# Swapping side chains in a nanobody against a Holdemania PTS subunit

The target is the PTS N-acetylglucosamine transporter subunit IIBC from Holdemania, or possibly one domain of it: MRKFLIATHGTLASGIQNALRIITGEIDRVMVIDAFAGPENPVNQIQIYFDQLNDQDEVIILTDLPGGSVNQMLIRYVKRPQTHLVSGVNLSLVLALILDPGEMDTCSLIRQAIPEARQQMLYINEKVEQMSAELNAFF

The starting binder is a 117-residue nanobody: QVQLQESGGGLVEAGGSLRLSCLGSGLTRRLSRRGWFRQAPGKEREFVASIDLGGGTPNYADSVKGRFTISRDNAKNTVYLQMSSLKPEDTAVYYCAGGLYSFRLVWGQGTQVTVSS

Modelled complex:
């Protein structure tokens, strides 16, 4: 089963999960770790998550900062089969990954989703001026 | 992939009514809005109507306000365009469109509407 672990400094992970629930209604495959938001050790939370996985489970790990401690705690898990680590999480990236119907292999999906998510970081003031009148009217 | 298929086009007399349907299939949860464009012969494609799938207010082109109504049936994954008081200038190929959260559009193949005088 393709599962998602979102792990971030503070409650960013829970915030993304809440937005996903509102937009899609589907969060069954999404687990979150709000690192340093409470007394629990993030290393232990990560260990518990991976200990509870089935051997057949595929995991996409989504972290905030690539040079940050949360990402560093998770790097060792890329050695696990069918485990993928992606930093720089945002809502657009998670939507692109979770809404895939399972027709693509995961590596190909990730390679497609990252540039798609990056392209959605727009300065809307400029985008609106550059868009056709019909596109502006539609949206 | 998102796929959109129009139906319901045809020939209708001026003053008449027609309802277009747009069936969605595939990854339609990637769509934030659905709507309609049209293209008359020799003219550029123009916006007709759109509707938010999350509960927002429909948008209409000025030329169709009060005559056309867009609606949706989420259970059937279908969006409708009810056209009333049709005029010869409404003659066009009508395209269903889906708006992705990324500000990109996906298109159906179009259905011909012809309004005779």
């Amino acid at each position: 089963m393709r599962k998602f672990l979102i792990a971030t400094h503070g409650t960013l992970a829970s915030g993304i999960q809440n937005a996903l629930r509102i937009i899609t209604g589907e969060i069954d495959r999404v687990m979150v770790i709000d690192a340093f938001a409470g007394p629990e050790n993030p290393v232990n939370q990560i260990q518990i998550y991976f200990d509870q996985l089935n051997d057949q489970d595929e995991v996409i790990i989504l972290t905030d900062l690539p040079g940050g401690s949360v990402n560093q705690m998770l790097i060792r898990y890329v050695k696990r089969p069918q485990t993928h680590l992606v930093s720089g999480v945002n809502l657009s990236l998670v939507l692109a990954l979770i809404l895939d119907p399972g027709e693509m292999d995961t590596c190909s999906l990730i390679r497609q989703a990252i540039p798609e998510a990056r392209q959605q970081m727009l300065y809307i003031n400029e985008k609106v001026e550059q868009m056709s009148a019909e596109l502006n009217a539609f949206f | 992939q998102v796929q959109l298929q129009e139906s319901g086009g045809g020939l209708v007399e001026a003053g008449g009514s027609l309802r277009l349907s747009c069936l969605g299939s595939g990854l339609t949860r990637r769509l934030s809005r659905r709507g309609w464009f049209r293209q008359a012969p020799g003219k550029e494609r123009e916006f007709v109507a759109s509707i938010d799938l999350g509960g927002g207010t429909p948008n209409y082109a000025d030329s169709v306000k009060g005559r056309f109504t867009i609606s949706r049936d989420n259970a059937k994954n279908t969006v409708y365009l009810q056209m009333s008081s049709l005029k010869p200038e409404d003659t066009a190929v009508y395209y269903c469109a889906g708006g992705l959260y990324s500000f990109r559009l996906v298109w159906g193949q179009g259905t011909q509407v012809t309004v005779s005088s």

The site is largely helical and centres on the target's C-terminal residues, Phe138 and Phe139. The nanobody's Arg33, Phe37, Phe47, Ser50, Ala97 and Leu105 gather around target Phe138, while its Arg33, Ser50 and Asn59 hydrogen-bond to the target backbone at Ala137 or Phe138. In CDR3, Phe103 lies against target Ile124, Lys127, Met131 and Phe139, and Ser102 meets target Gln120. CDR1 also reaches another patch, formed by target Thr24, Glu26, Leu99 and Pro101.

Numbering runs sequentially along each chain, without an antibody scheme. All structures and outcomes here come from computed predictions, not from measurements. Each candidate is built on and compared with the current lead, initially the starting nanobody.

## 1. L105K

The CDR3 swap L105K is predicted to weaken binding and is not kept. The leucine sits against target Leu135, Phe138 and Phe139, whereas the lysine version cannot be placed reliably. The likely cost is putting a charge, which needs water or a polar partner, among hydrophobic side chains.

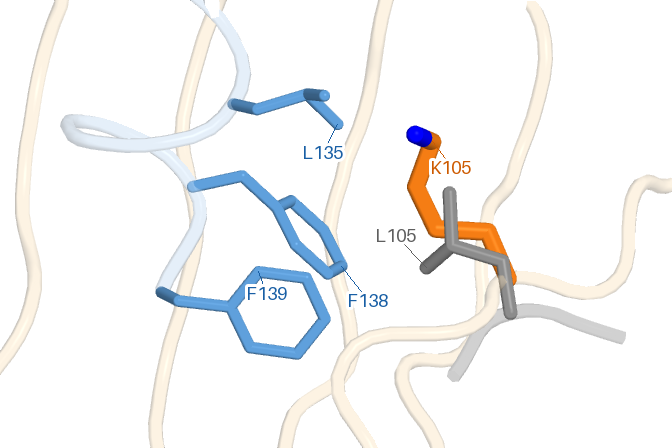
L105K beside target Leu135, Phe138 and Phe139, with the old side chain in gray, the new one in orange and target residues in blue. The close-ups each come from a single predicted structure, whose polar contacts are dashed; some don't hold up in repeat predictions, and the text doesn't count them.

## 2. S102N

With S102N in CDR3, the nanobody is predicted to bind more tightly, and this becomes the current lead. Asparagine rests against target Gln120 as serine did, and its longer amide side chain may suit that polar neighbour. Binder Phe47 also gains a backbone hydrogen bond to target Glu134, so the benefit could partly reflect a shift in seating.

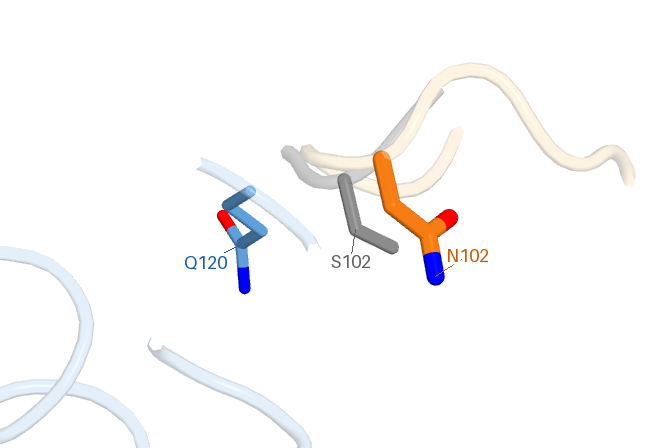
S102N next to target Gln120.

## 3. R34Q

Weaker binding is predicted for R34Q in CDR1, so the arginine stays. Either side chain only grazes target Phe138. However, binder Arg30 loses the salt bridge it makes with target Glu116 in the current lead, which suggests an indirect effect on how the loop sits.

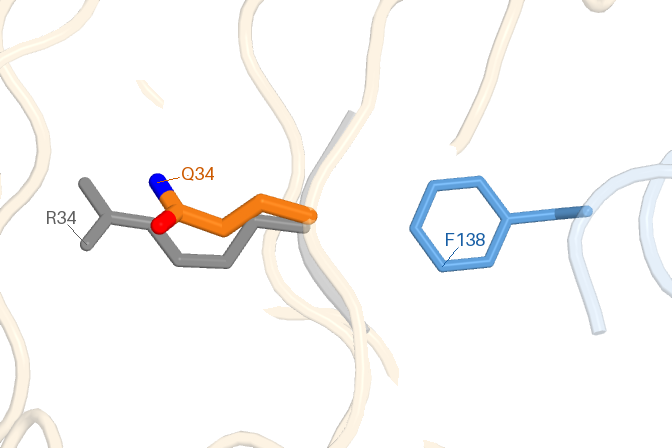
R34Q with target Phe138.

## 4. N102R

The N102R candidate is predicted to bind far more weakly and is dropped. The CDR3 asparagine lay against target Gln120, but with arginine no dependable binding arrangement emerges. A spot that accepts serine and asparagine may have trouble with so long a side chain, or with its charge.

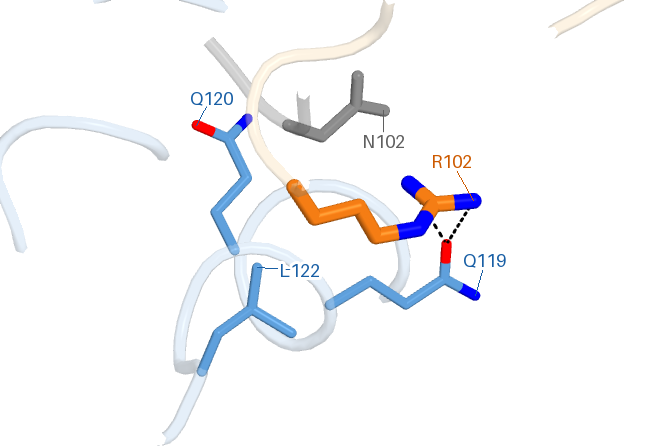
N102R near target Gln119, Gln120 and Leu122.

## 5. R33W and L100F

Together, R33W in CDR1 and L100F in CDR3 are predicted to weaken binding greatly, and neither is retained. Binder Arg33 hydrogen-bonds to the backbone of target Phe138 and lies against Phe138 and Phe139, while binder Leu100 only brushes the latter. The new complex is too uncertain to read. Losing the arginine's interactions is a plausible cause, but the added bulk at position 100 could also matter.

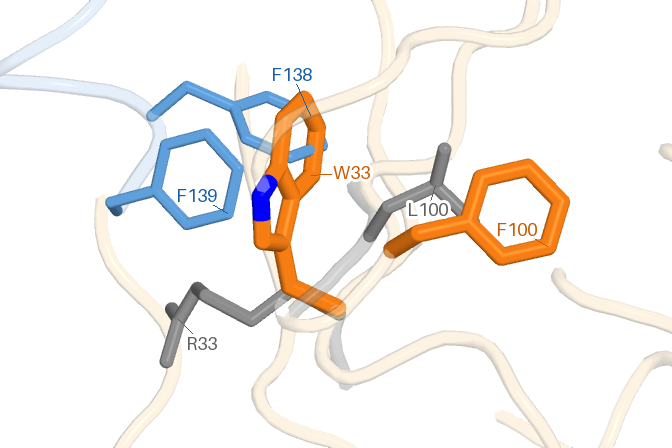
R33W and L100F laid onto the earlier design's pose, with target Phe138 and Phe139.

## 6. R33I and Y101T

Pairing R33I with Y101T in CDR3 also gives much weaker predicted binding, leaving the current lead in place. Binder Tyr101 had only glancing contact with target Ile23 and Gln120, and the candidate has no trustworthy placement. Isoleucine's side chain cannot replace the arginine's hydrogen bond to target Phe138. Both pairs that remove binder Arg33 point to its importance, though neither isolates it.

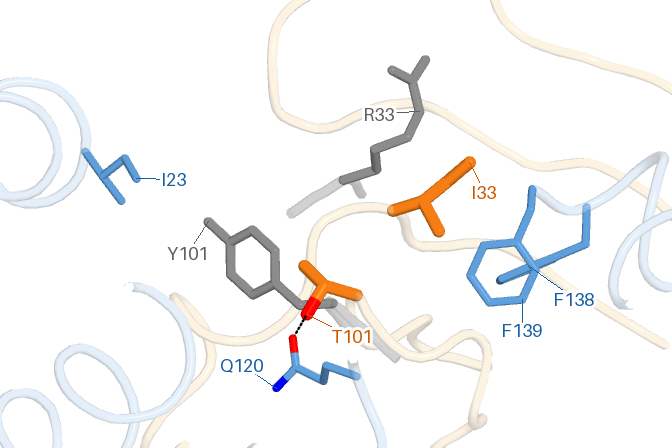
R33I and Y101T with target Ile23, Gln120, Phe138 and Phe139.

## 7. R34M and Y101R

The candidate carrying R34M and Y101R is predicted to bind more weakly and is set aside. Methionine skims target Phe138 just as arginine did. At binder position 101, arginine keeps the faint contact with target Gln120 but loses that with Ile23. Such marginal differences explain little, and the cost cannot be assigned to either swap.

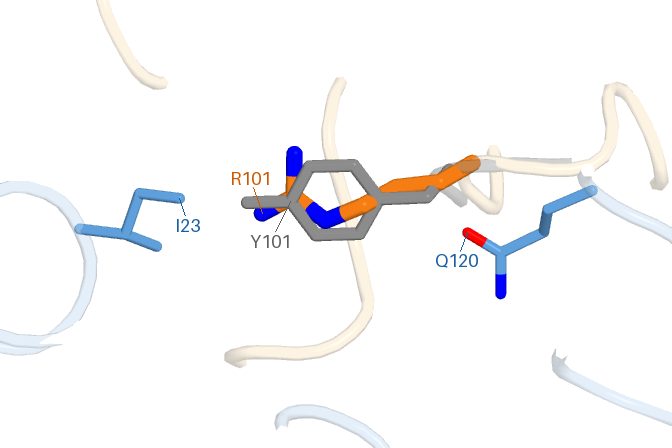
Y101R near target Ile23 and Gln120.

## 8. R29K and R30K

The CDR1 swaps R29K and R30K are predicted to strengthen binding, and both enter the current lead. Binder position 29 keeps its salt bridge to target Glu26 and trades contact with target Leu99 for a hydrogen bond to the backbone of target Thr24. Position 30 gives up its salt bridge to target Glu116 and settles against target Leu99.

Lysine retains the positive charge on a smaller head group, which may let the loop fit this mixed polar and hydrophobic patch better. The gain belongs to the pair.

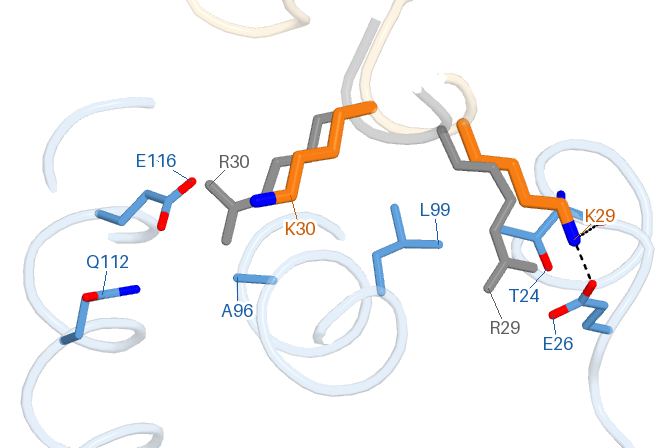
R29K and R30K among target Thr24, Glu26, Ala96, Leu99, Gln112 and Glu116.

## 9. R34I

Predicted binding weakens with R34I, so binder Arg34 remains. The light touch on target Phe138 is unchanged, but binder Asn102 comes away from target Gln120. A branched isoleucine might disturb the neighbouring binder structure, although its own target contact offers no explanation.

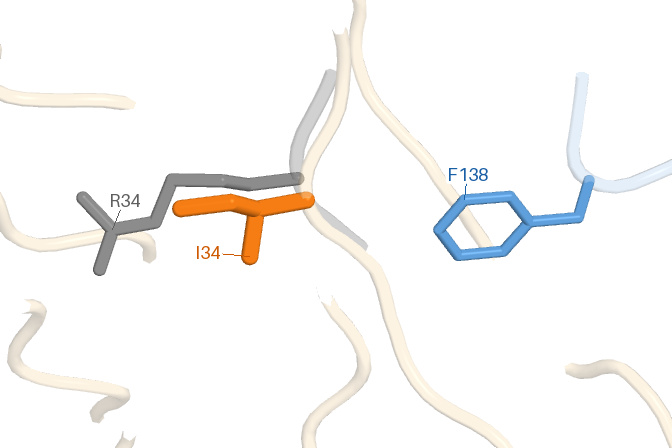
R34I alongside target Phe138.

## 10. L105M

L105M is predicted to weaken binding and is not carried forward. Methionine reaches the same target residues as leucine: Leu135, Phe138 and Phe139. With the partners unchanged, the contacts do not explain the loss. Perhaps the more compact leucine fits better with the rest of CDR3 as it stands.

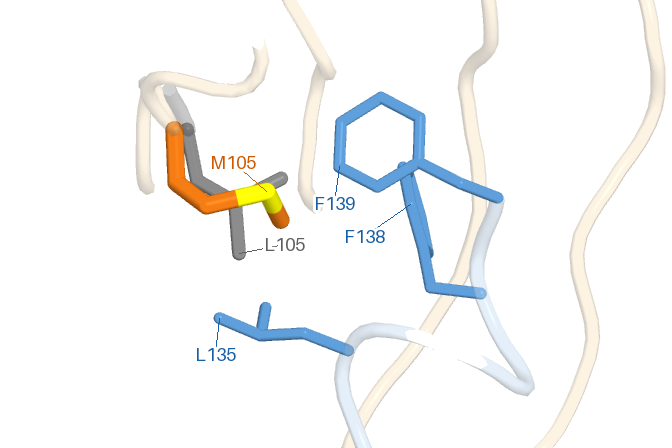
L105M against target Leu135, Phe138 and Phe139.

## 11. G54I

Tighter binding is predicted for G54I in CDR2, which joins the current lead. Glycine had no lasting contact with the target, whereas isoleucine reaches target Ile23. Burying these hydrophobic side chains together probably supplies the gain. Binder Asn102 loses its contact with target Gln120 here too, so that loss need not be damaging in itself.

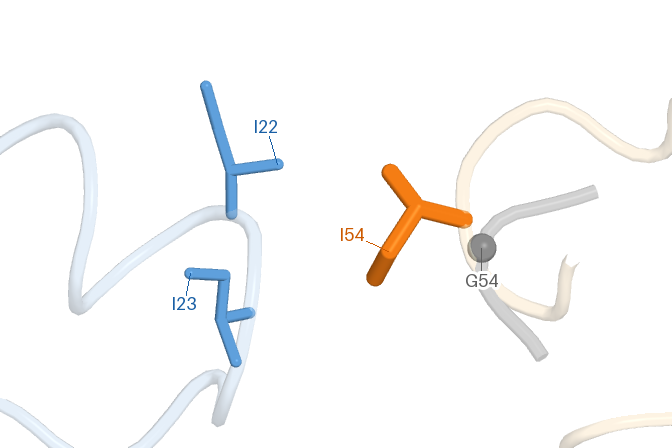
G54I beside target Ile22 and Ile23.

## 12. G99A

With G99A in CDR3, the nanobody is predicted to bind more weakly, and the glycine is kept. Glycine only brushes target Phe138 and Phe139, while alanine makes firmer contact with Phe139. Meanwhile, binder Lys29 loses its salt bridge to target Glu26. The added methyl may shift the loop or the whole nanobody enough to outweigh the local packing.

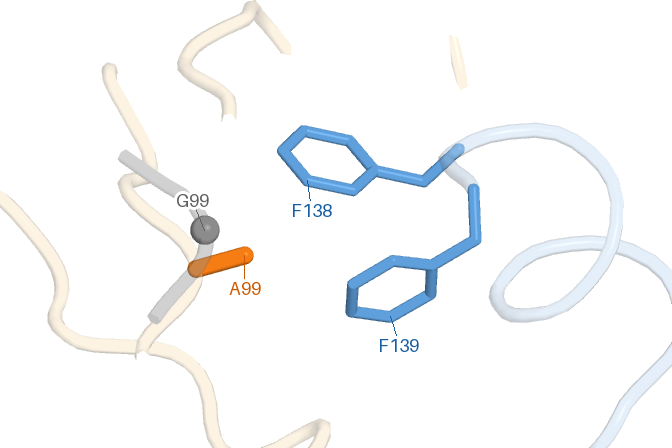
G99A next to target Phe138 and Phe139.

## 13. F103M and L105M

Combining F103M and L105M in CDR3 leaves predicted binding about the same, and the current lead stands. Binder Met103 keeps target Lys127, Met131 and Phe139 but loses the phenylalanine's contacts with target Leu122 and Ile124. Position 105 keeps its partners.

Elsewhere, binder Phe37 gains contact with target Glu134, and binder Asn102 returns to target Gln120, possibly offsetting the losses. L105M alone was unfavorable in an earlier lead, so its effect may depend on its surroundings.

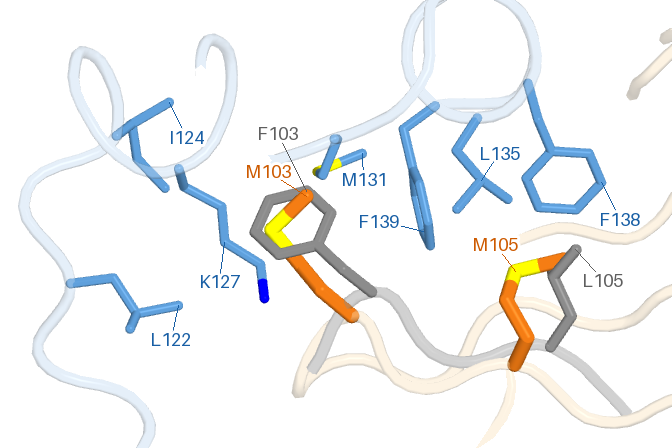
F103M and L105M with target Leu122, Ile124, Lys127, Met131, Leu135, Phe138 and Phe139.

## 14. R34M

On its own, R34M makes little difference to predicted binding and is not adopted. Methionine, like arginine, hardly reaches target Phe138. A positive charge therefore seems dispensable here, at least in this lead. The result casts some suspicion on Y101R in candidate 7, but the lead has changed since then.

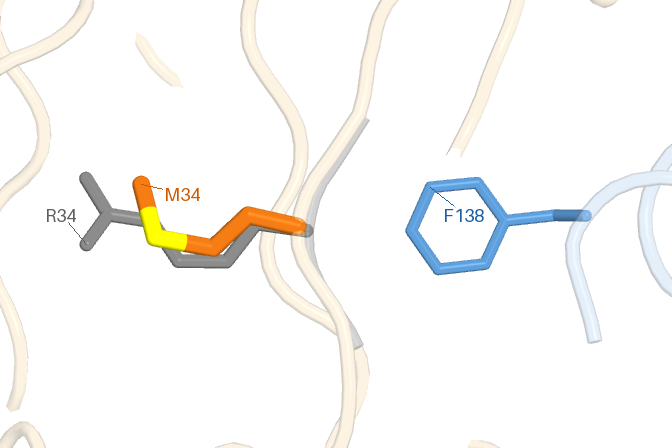
R34M near target Phe138.

## 15. T57S

The CDR2 swap T57S is predicted to bind about as tightly as the current lead, which keeps its threonine. Neither residue has a stable contact with the target, so removing a methyl group probably goes unnoticed at the interface.

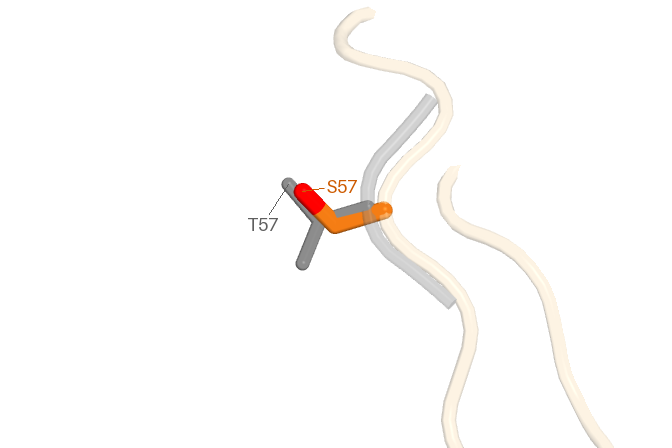
T57S, with no target residue close enough to be drawn.

## 16. R104K

Predicted binding holds steady with R104K in CDR3, and the swap is left out. Both side chains merely skirt target Phe139. Exchanging one long, positively charged residue for another appears to matter little where contact is so light.

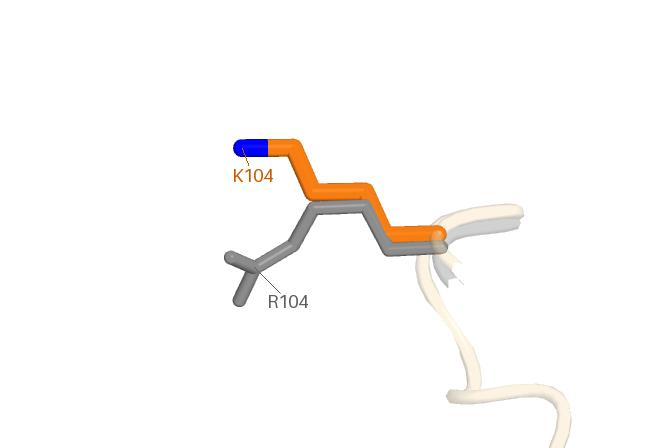
R104K, with no target residue within drawing distance.

## 17. G99P and L100I

G99P and L100I together are predicted to weaken binding sharply and are discarded. The original CDR3 residues lightly touch target Phe139, with the glycine also grazing target Phe138, and the new loop yields no reliable complex. Proline restricts the backbone, so the result fits the alanine candidate in suggesting a need for glycine's small size or flexibility. A contribution from L100I cannot be excluded.

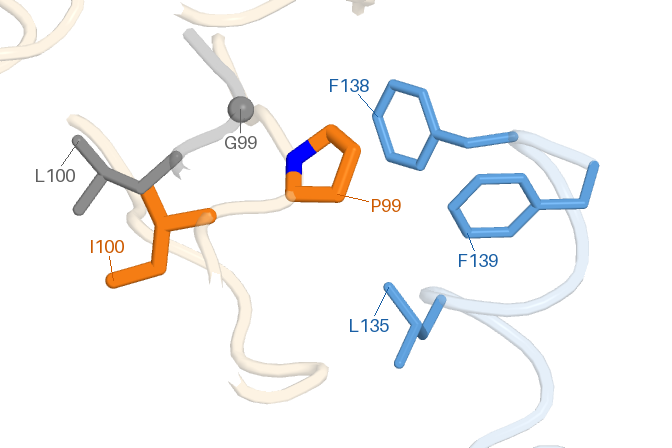
G99P and L100I near target Leu135, Phe138 and Phe139.

## 18. L27I

L27I in CDR1 leaves predicted binding essentially unchanged, so the leucine stays. Isoleucine preserves the contact with target Pro101 and adds target Leu99, while binder Lys29 loses its salt bridge to target Glu26. The gain and loss may roughly cancel.

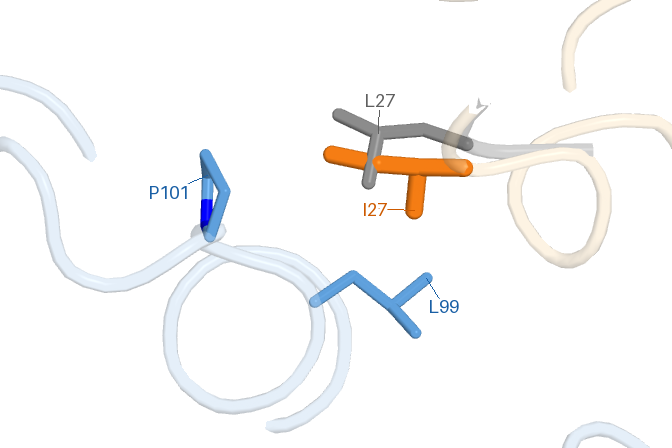
L27I beside target Leu99 and Pro101.

## The resulting design

The best design overall carries S102N, R29K, R30K and G54I: QVQLQESGGGLVEAGGSLRLSCLGSGLTKKLSRRGWFRQAPGKEREFVASIDLIGGTPNYADSVKGRFTISRDNAKNTVYLQMSSLKPEDTAVYYCAGGLYNFRLVWGQGTQVTVSS

It is predicted to bind far more tightly than the starting nanobody, although confidence in its modelled interface is only moderate.

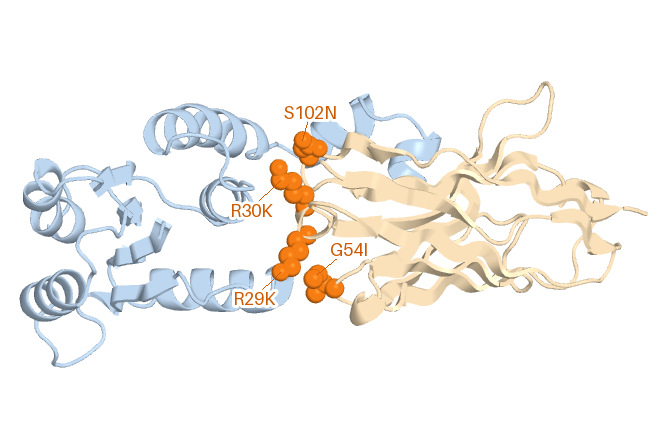
The whole final complex, with the target in pale blue, the binder in pale orange and side chains that differ from the start as orange spheres.

## What this target wants from a binder

The predictions favor a mostly hydrophobic cradle for target Phe138 and Phe139, built from binder Phe37, Phe47, Ala97, Phe103 and Leu105. Binder Arg33, Ser50 and Asn59 secure the adjoining target backbone with hydrogen bonds. Leucine is the best-supported choice at position 105, although methionines at both 103 and 105 are tolerated.

Around that core, the predictions favor a hydrophobic side chain at binder position 54 to meet target Ile23, and a modestly sized polar asparagine at 102. They also prefer paired lysines at binder positions 29 and 30, facing target Thr24, Glu26 and Leu99. Conservative swaps at binder positions 27, 57 and 104 make little difference.

The binder changes to avoid, by these predictions, are lysine at 105, arginine at 102, and glutamine or isoleucine at 34. Replacing binder Arg33 also looks costly, though it was changed only in pairs. Binder Gly99 is best left as glycine, since even a position with so little direct contact may set how the loop meets the target's terminal phenylalanines.